# Mutational analysis of a minibinder against glutaredoxin

The target is glutaredoxin from an Acidobacteriota bacterium.

Target sequence: MSSELKQQVEDLIVNNPVHVFMKGTPEWPQCGFSKATCDALRSIDVQFTATNVLEDLDDYRATLLDVAAWPTIPQVFIGGDFVGGCDIVLEMLRNGELEEKIGALTEE

Starting binder sequence: PSADARRALELLERMKELMTESERERFVKHVREQAEKGTEAARETMLQGAKSVVMEVFGENGEPELSREFSAVFDGAKEAIYEWLMRFLAAN

The predicted pose of the binder on its target:
Amino acid sequence: MSSELKQQVEDLIVNNPVHVFMKGTPEWPQCGFSKATCDALRSIDVQFTATNVLEDLDDYRATLLDVAAWPTIPQVFIGGDFVGGCDIVLEMLRNGELEEKIGALTEE
Amino acid sequence: PSADARRALELLERMKELMTESERERFVKHVREQAEKGTEAARETMLQGAKSVVMEVFGENGEPELSREFSAVFDGAKEAIYEWLMRFLAAN
């Protein structure tokens, strides 16, 4: 894990209101879990940014484990907070918490 | 133990047989960090992370039906899964 990559990951998390570390891109997801996560965000018209971790998988896995202690990809960050992976995001969509978390970004 | 609990434990043992060393290391770190926090929220995060690992390992090993089965029994098996995770952490 390079200190440059960790800084880049932390900057992505802080500077983007909704950021997804995923396998592939939102246009070309490479994993069903990554695809489902993007679909959930799109279903409520959320604008989000994404990092394709396959471009440097081992380093991203090590870095994200250090940052969030979450063992799998995808990983979703909202307002700088780690929210979860695919299953957590889908559950939050079903119970309305995803919309609440997104809505909180515009509150003081 | 309930039927959901027994099946969940069988699936966890199967997943453990399939996981790579890298997956094991990430799983151990996740479980350890949540256990050290000791809160109810951390316990739930621990369980959700474990479910995610099970689904990843089964998916990667051509066992997607076992992933769906684990998801189906998960909510009814959380106490048993937590106890399994504590034994797993102690062994690693």

All structures and binding outcomes described here are computed, and none has been checked by experiment.

## Along the binder's third helix

Trial 1. For the E60Q variant, the predicted affinity declines sharply, and no reliable bound structure emerges. Binder Glu60 makes no consistent contact with the target in the starting design, so the contacts do not explain the result. Glutamine has nearly the same shape but no charge, which suggests that the negative charge matters. The starting design remains the parent sequence, the best so far and the basis for the next trial.

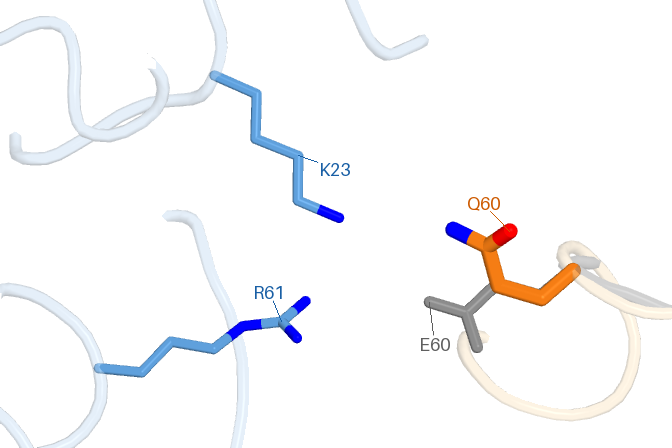
E60Q overlaid on the parent pose near target Lys23 and Arg61, with the old side chain in gray, the new one in orange and target residues in blue. Here and below, any dashes link polar atoms that lie close in one sampled model; a bond that most other predictions lack is treated as absent in the text.

Trial 2. With M55E, predicted binding deteriorates greatly. Binder Met55 rests against target Phe33 and Asp87, whereas the variant cannot be placed on the target with confidence. Glutamate is probably a poor partner for both, since it brings a charge against an aromatic ring and a carboxylate close to another carboxylate. Methionine is kept.

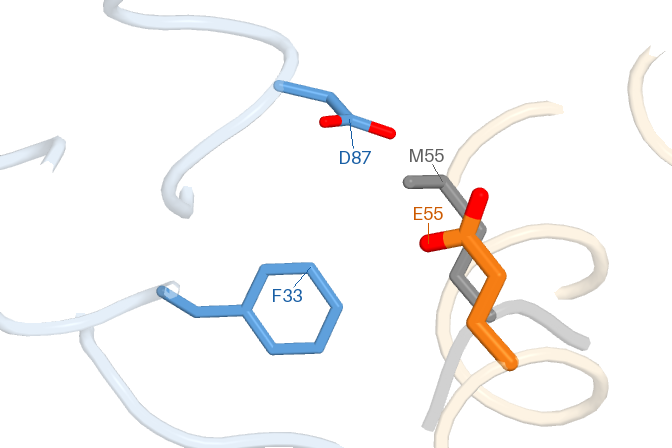
M55E with target Phe33 and Asp87.

Trial 3. Modelled against the target, variant G49A shows a large loss in affinity. Binder Gly49 only grazes target Trp70 and Pro71, yet adding a methyl group leaves the binding mode uncertain. A likely reading is that the absence of a side chain lets helix 3 lie close to this target loop. The mutation is discarded.

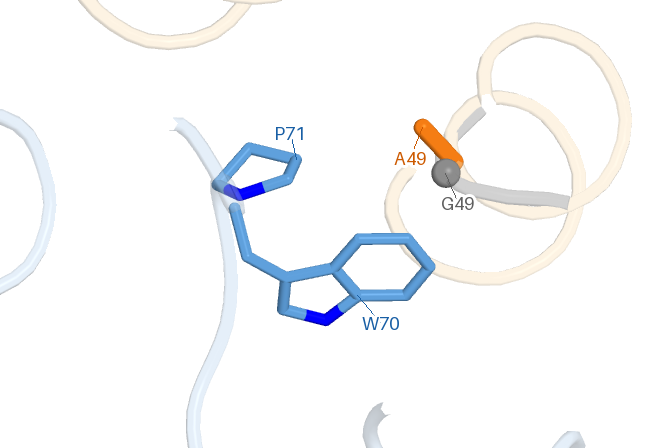
G49A overlaid on the parent pose, with target Trp70 and Pro71.

## Helix 2 and the surface around target Pro71

Trial 4. Together, R26K, F27M, K29G and Q48I are predicted to leave the binder holding the target far less tightly. In the parent sequence, Arg26 lies against target Arg61 and Leu65 and hydrogen bonds to the backbone of Pro71. Binder Lys29 also touches target Leu65, binder Gln48 meets target Trp70 and Ile88, and binder Phe27 has no lasting contact. The variant yields no dependable complex. Glycine at position 29 removes a contacting side chain and may loosen the helix, but no single mutation can be blamed, and none is retained.

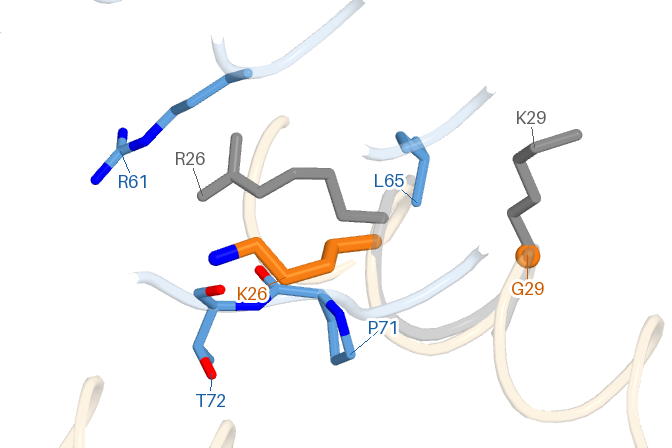
R26K and K29G overlaid on the parent pose, with target Arg61, Leu65, Pro71 and Thr72.

Trial 5. The model suggests that H30F greatly enhances recognition of the target. Binder His30 hydrogen bonds to the backbone of target Ala69 and leans on Trp70 and Pro71. Phenylalanine gives up that bond and settles against target Leu65, Ala69 and Pro71, a nonpolar patch that plausibly prefers a fully hydrophobic ring.

The neighboring contacts shift too. Binder Ser52 and Val53 now press against target Thr72, and binder Glu56 gains a salt bridge to target Arg61. Binder Arg26 loses its bond to the target Pro71 backbone, and binder Gln48 its contact with target Ile88. The H30F variant becomes the parent sequence.

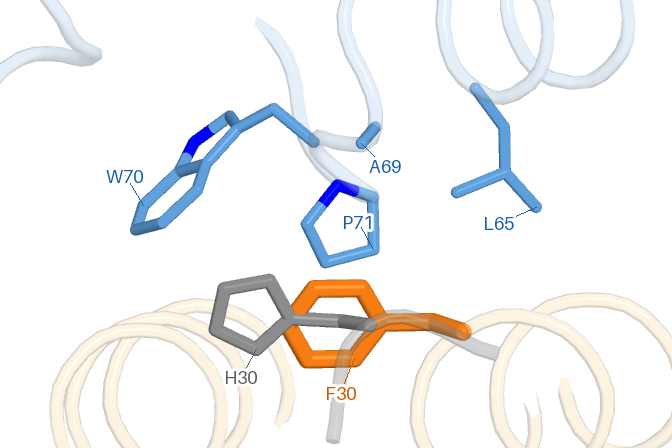
H30F with target Leu65, Ala69, Trp70 and Pro71.

## The acidic edges of the target site

Trial 6. The variant combining S22K, K51N, V53T and M55V is expected to bind much less strongly, and its position on the target is unresolved. Beforehand, binder Ser22 just reaches target Asp58, and binder Lys51 forms a salt bridge with target Asp87. Binder Val53 sits on target Pro71 and Thr72, and binder Met55 on target Phe33. The mutations remove the charge at 51, add polarity at 53 and shorten the side chain at 55, any of which could contribute. The parent sequence is unchanged.

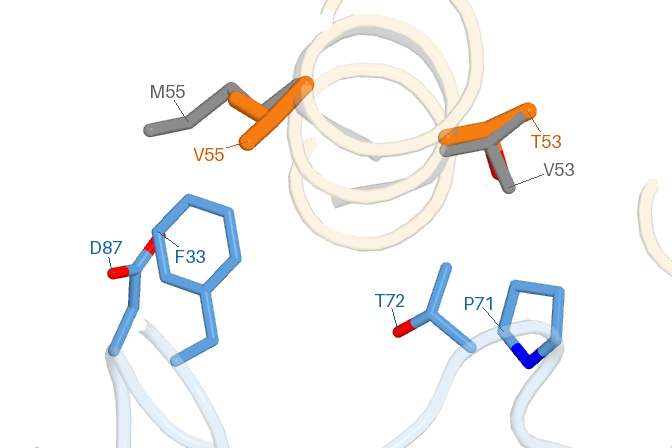
V53T and M55V with target Phe33, Pro71, Thr72 and Asp87.

Trial 7. For the S22R variant, the predicted affinity holds roughly steady. Where serine hardly meets target Asp58, the longer arginine lies against it and forms a salt bridge. The charges are complementary, but an ion pair at the edge of an interface may repay little more than the cost of shedding water and ordering a flexible side chain. The parent sequence keeps Ser22.

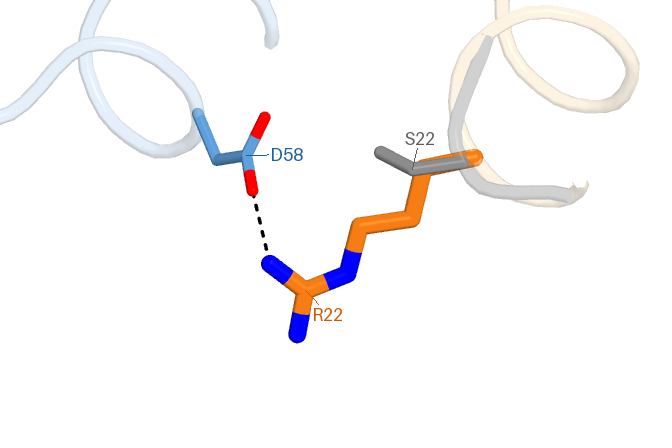
S22R with target Asp58.

Trial 8. When S22R is combined with Q48R and S52A, predicted binding improves. Binder Arg22 again pairs with target Asp58. Position 48 exchanges glutamine's contact with target Trp70 for arginine's salt bridges to target Asp87 and Glu91. Binder Ala52 stays against target Thr72 without the hydrogen bond that serine made.

Because S22R alone has little effect, the gain probably involves Q48R, S52A or both. A positive charge between acidic residues is an attractive explanation, although the trial does not isolate it. All three mutations enter the parent sequence.

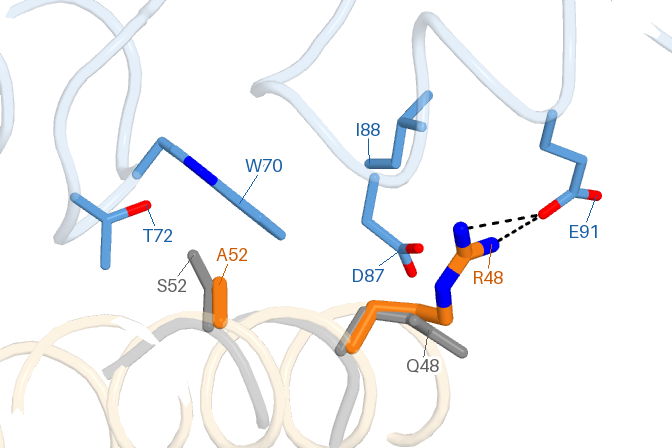
Q48R and S52A with target Trp70, Thr72, Asp87, Ile88 and Glu91.

Trial 9. Variant R22Y shows a computed loss in affinity. Tyrosine lies against target Asp58 and hydrogen bonds to its backbone, but arginine's salt bridge is gone, as is one that binder Arg26 makes to the same aspartate. Uncharged serine did about as well as arginine earlier, so the missing charge at 22 is unlikely to be the whole cause. The bulky ring may also disturb its neighbors. Arg22 stays.

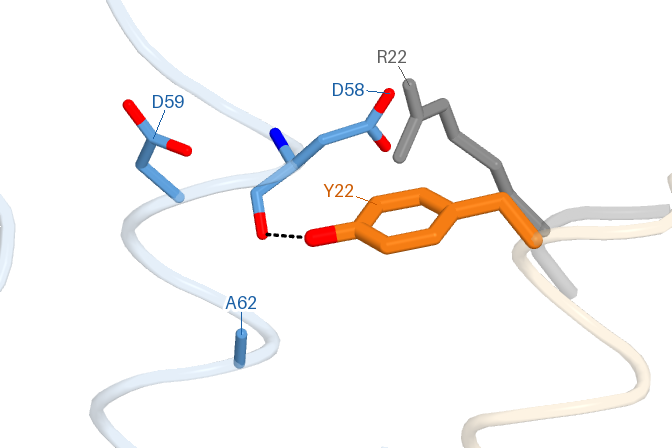
R22Y with target Asp58, Asp59 and Ala62.

## Around target Lys23 and Arg61

Trial 10. The set K29E, F30Q, G49S and E56L is predicted to leave the binder gripping the target far more weakly, with no credible bound arrangement. In the parent sequence, Glu56 forms salt bridges with target Lys23 and Arg61, touches Thr72 and hydrogen bonds to the backbone of Ile73. Leucine can supply none of these polar interactions.

The variant also replaces the binder's Phe30 ring with a polar group, reverses the charge of Lys29 beside target Leu65, and adds a side chain at Gly49, where even alanine is poorly tolerated. The individual effects cannot be separated, and the set is dropped.

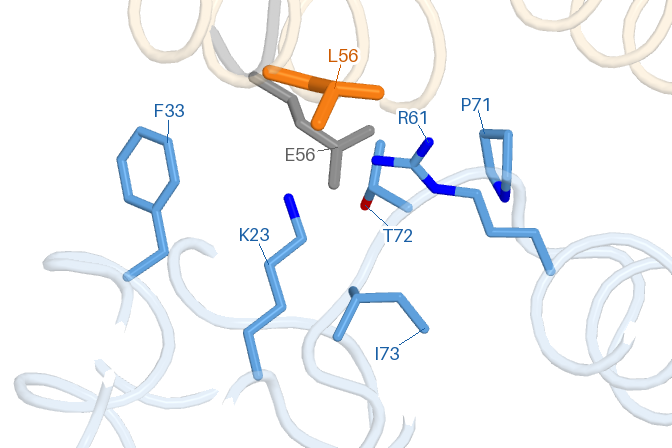
E56L overlaid on the parent pose, with target Lys23, Phe33, Arg61, Pro71, Thr72 and Ile73.

Trial 11. The model suggests that R48A, E56F and E60K together severely hinder recognition of the target, and it finds no convincing complex. Alanine cannot reproduce the pairing of binder Arg48 with target Asp87 and Glu91. Binder Glu56 and, by this stage, Glu60 both pair with target Lys23 and Arg61. Phenylalanine removes one of these acids, and lysine turns the other into a likely source of repulsion. The result agrees with trial 1 in pointing to a need for negative charge here, though the blame cannot be apportioned. The parent sequence stands.

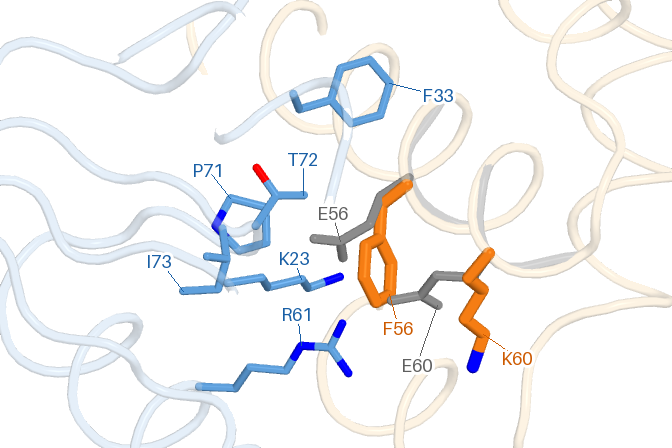
E56F and E60K overlaid on the parent pose, with target Lys23, Phe33, Arg61, Pro71, Thr72 and Ile73.

## The patch centered on target Leu65

Trial 12. The E33R variant is predicted to bind less strongly. Binder Glu33 has no persistent target contact in the parent sequence, whereas arginine hydrogen bonds to the backbone of target Leu65 and forms a salt bridge with Asp66. These look like favorable additions, so the contacts do not account for the decline. The mutation is not adopted here.

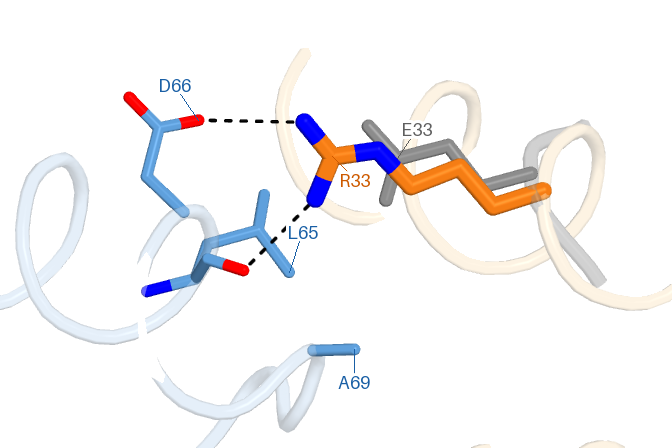
E33R with target Leu65, Asp66 and Ala69.

Trial 13. For the variant carrying R26L, E33R, V53F and D75E, the predicted affinity improves. Binder Arg26 pairs with target Asp58 but also holds a positive charge close to target Arg61. Leucine removes both interactions and nestles against target Arg61, Leu65 and Pro71. Binder Glu23 gains a salt bridge to target Arg61, while binder Arg22 loses its own to target Asp58.

Binder Arg33 repeats the contacts of trial 12. Binder Phe53 only brushes target Pro71 and Thr72, where valine sat more closely, and position 75 makes no regular target contact as either aspartate or glutamate. Since E33R alone is unfavorable, the benefit probably comes from elsewhere. Relief of repulsion and better nonpolar contact at 26 are plausible, but no variant tests R26L alone. All four mutations pass into the parent sequence.

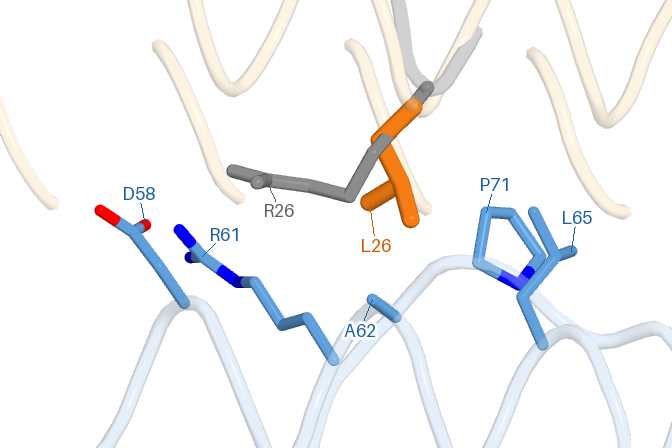
R26L with target Asp58, Arg61, Ala62, Leu65 and Pro71.

Trial 14. With L26M, predicted binding deteriorates markedly. Methionine keeps leucine's contact with target Arg61 but loses those with Leu65 and Pro71. New salt bridges from binder Arg22 to target Asp58 and from binder Lys29 to target Asp66 do not compensate. Hydrophobicity alone thus seems insufficient, and branched leucine probably fits this space better than a slender, flexible chain. Leu26 is retained.

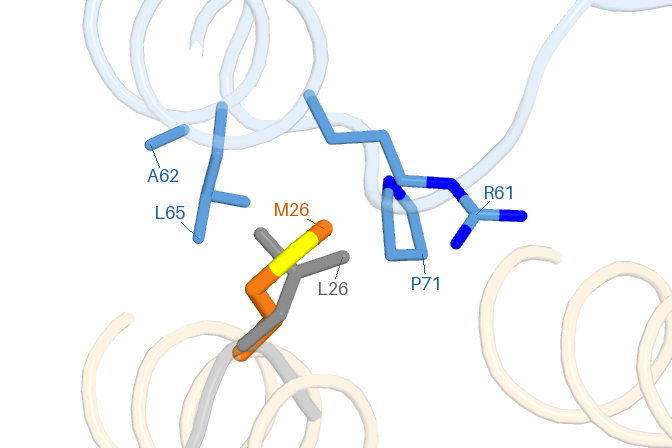
L26M with target Arg61, Ala62, Leu65 and Pro71.

Trial 15. Variant F30W shows a large computed loss in affinity. Tryptophan preserves phenylalanine's contacts with target Leu65 and Pro71 and adds a hydrogen bond to the Ala69 backbone. Binder Phe53 moves against target Thr72, but binder Leu26 loses target Leu65, which suggests that the larger ring crowds the patch. Histidine made the same kind of backbone bond and also trailed phenylalanine, so fit appears to matter more than this bond. Phe30 is kept.

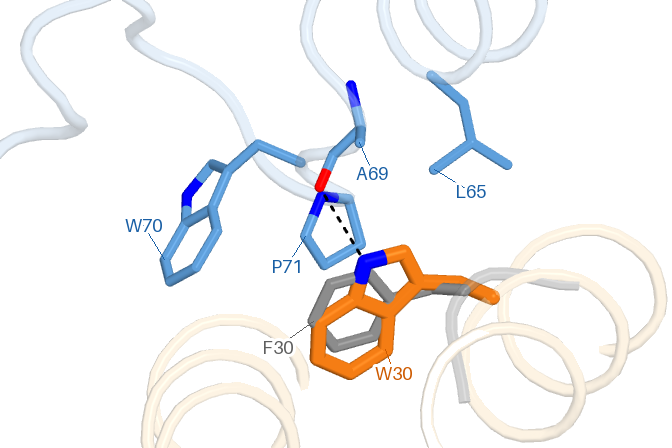
F30W with target Leu65, Ala69, Trp70 and Pro71.

Trial 16. In combination, F30I, T45F and A52N are expected to leave the binder attached much less tightly, and no trustworthy pose is obtained. Isoleucine replaces the flat ring that covers target Leu65 and Pro71. The other mutations enlarge binder Thr45, which touches target Trp70, and binder Ala52, which touches target Thr72. Lost coverage and crowding are both possible, and the trial cannot distinguish them. None of the mutations is carried forward.

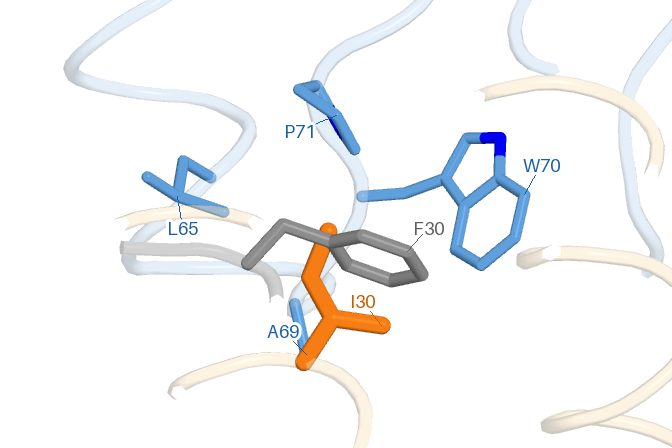
F30I with target Leu65, Ala69, Trp70 and Pro71.

## Beside target Phe33 and Arg61

Trial 17. The model suggests that G59E enhances recognition of the target. Binder Gly59 has no stable contact, whereas glutamate reaches target Phe33, which binder Met55 also touches. No salt bridge appears, so the gain may come from the side chain's methylene groups meeting the ring. Replacing glycine may also steady helix 3. The variant becomes the parent sequence.

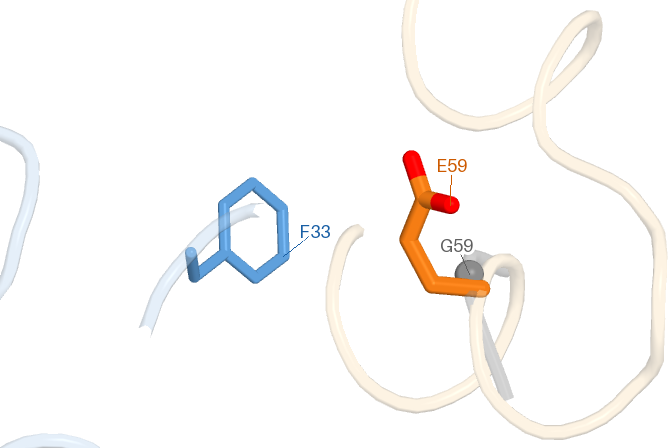
G59E with target Phe33.

Trial 18. The E23V variant is predicted to bind far less strongly. Binder Glu23 forms a salt bridge with target Arg61, which the short, uncharged valine scarcely reaches. Closer contact between binder Phe53 and target Thr72 does not offset the change. The lost ion pair is the simplest explanation, although valine is also less suited to a helix. Glu23 is retained.

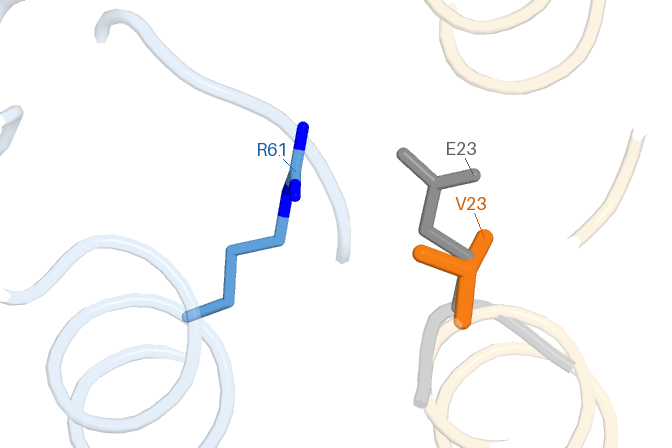
E23V with target Arg61.

## The resulting interface

The best design overall comes from trial 17 and carries S22R, R26L, H30F, E33R, Q48R, S52A, V53F, G59E and D75E. Its interface is modelled with confidence, and its predicted binding is far better than that of the starting design.

Final binder sequence: PSADARRALELLERMKELMTERERELFVKFVRRQAEKGTEAARETMLRGAKAFVMEVFEENGEPELSREFSAVFEGAKEAIYEWLMRFLAAN

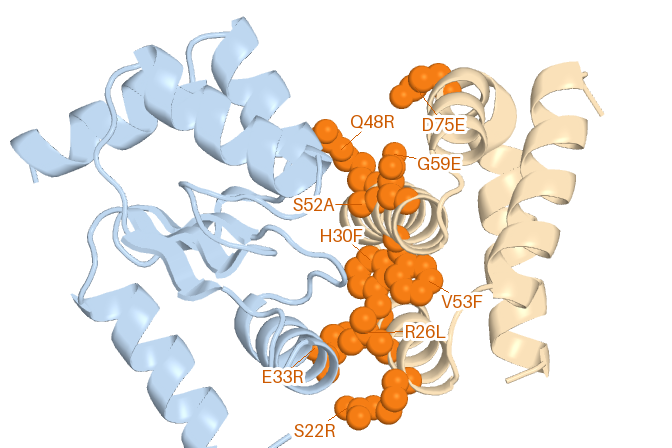
The final complex, with the target in pale blue, the binder in pale orange and side chains that differ from the start as orange spheres.

The predictions favor closely fitted nonpolar side chains over target Leu65 and Pro71, with phenylalanine at binder position 30 and leucine at 26. Histidine or tryptophan at 30 and methionine at 26 fare much worse. Along helix 3, the favored design has glycine at 49, a small residue at 52 against target Thr72, and Met55 and Glu59 against target Phe33.

The predictions also favor acids facing the target's basic residues, with binder Glu23 at target Arg61 and binder Glu56 and Glu60 at both Lys23 and Arg61. Binder Arg48 complements target Asp87 and Glu91, although support for positions 48 and 56 comes only from combined mutations. Arginine at 22 suits target Asp58 and Asp59 but gives no clear gain alone.

The changes that the predictions argue against are neutralizing the acids at 23 or 60, adding a side chain at 49, placing an acid at 55 and putting tyrosine at 22. Extra hydrogen bonds and peripheral salt bridges are not reliable gains, especially when the nonpolar fit at the center suffers.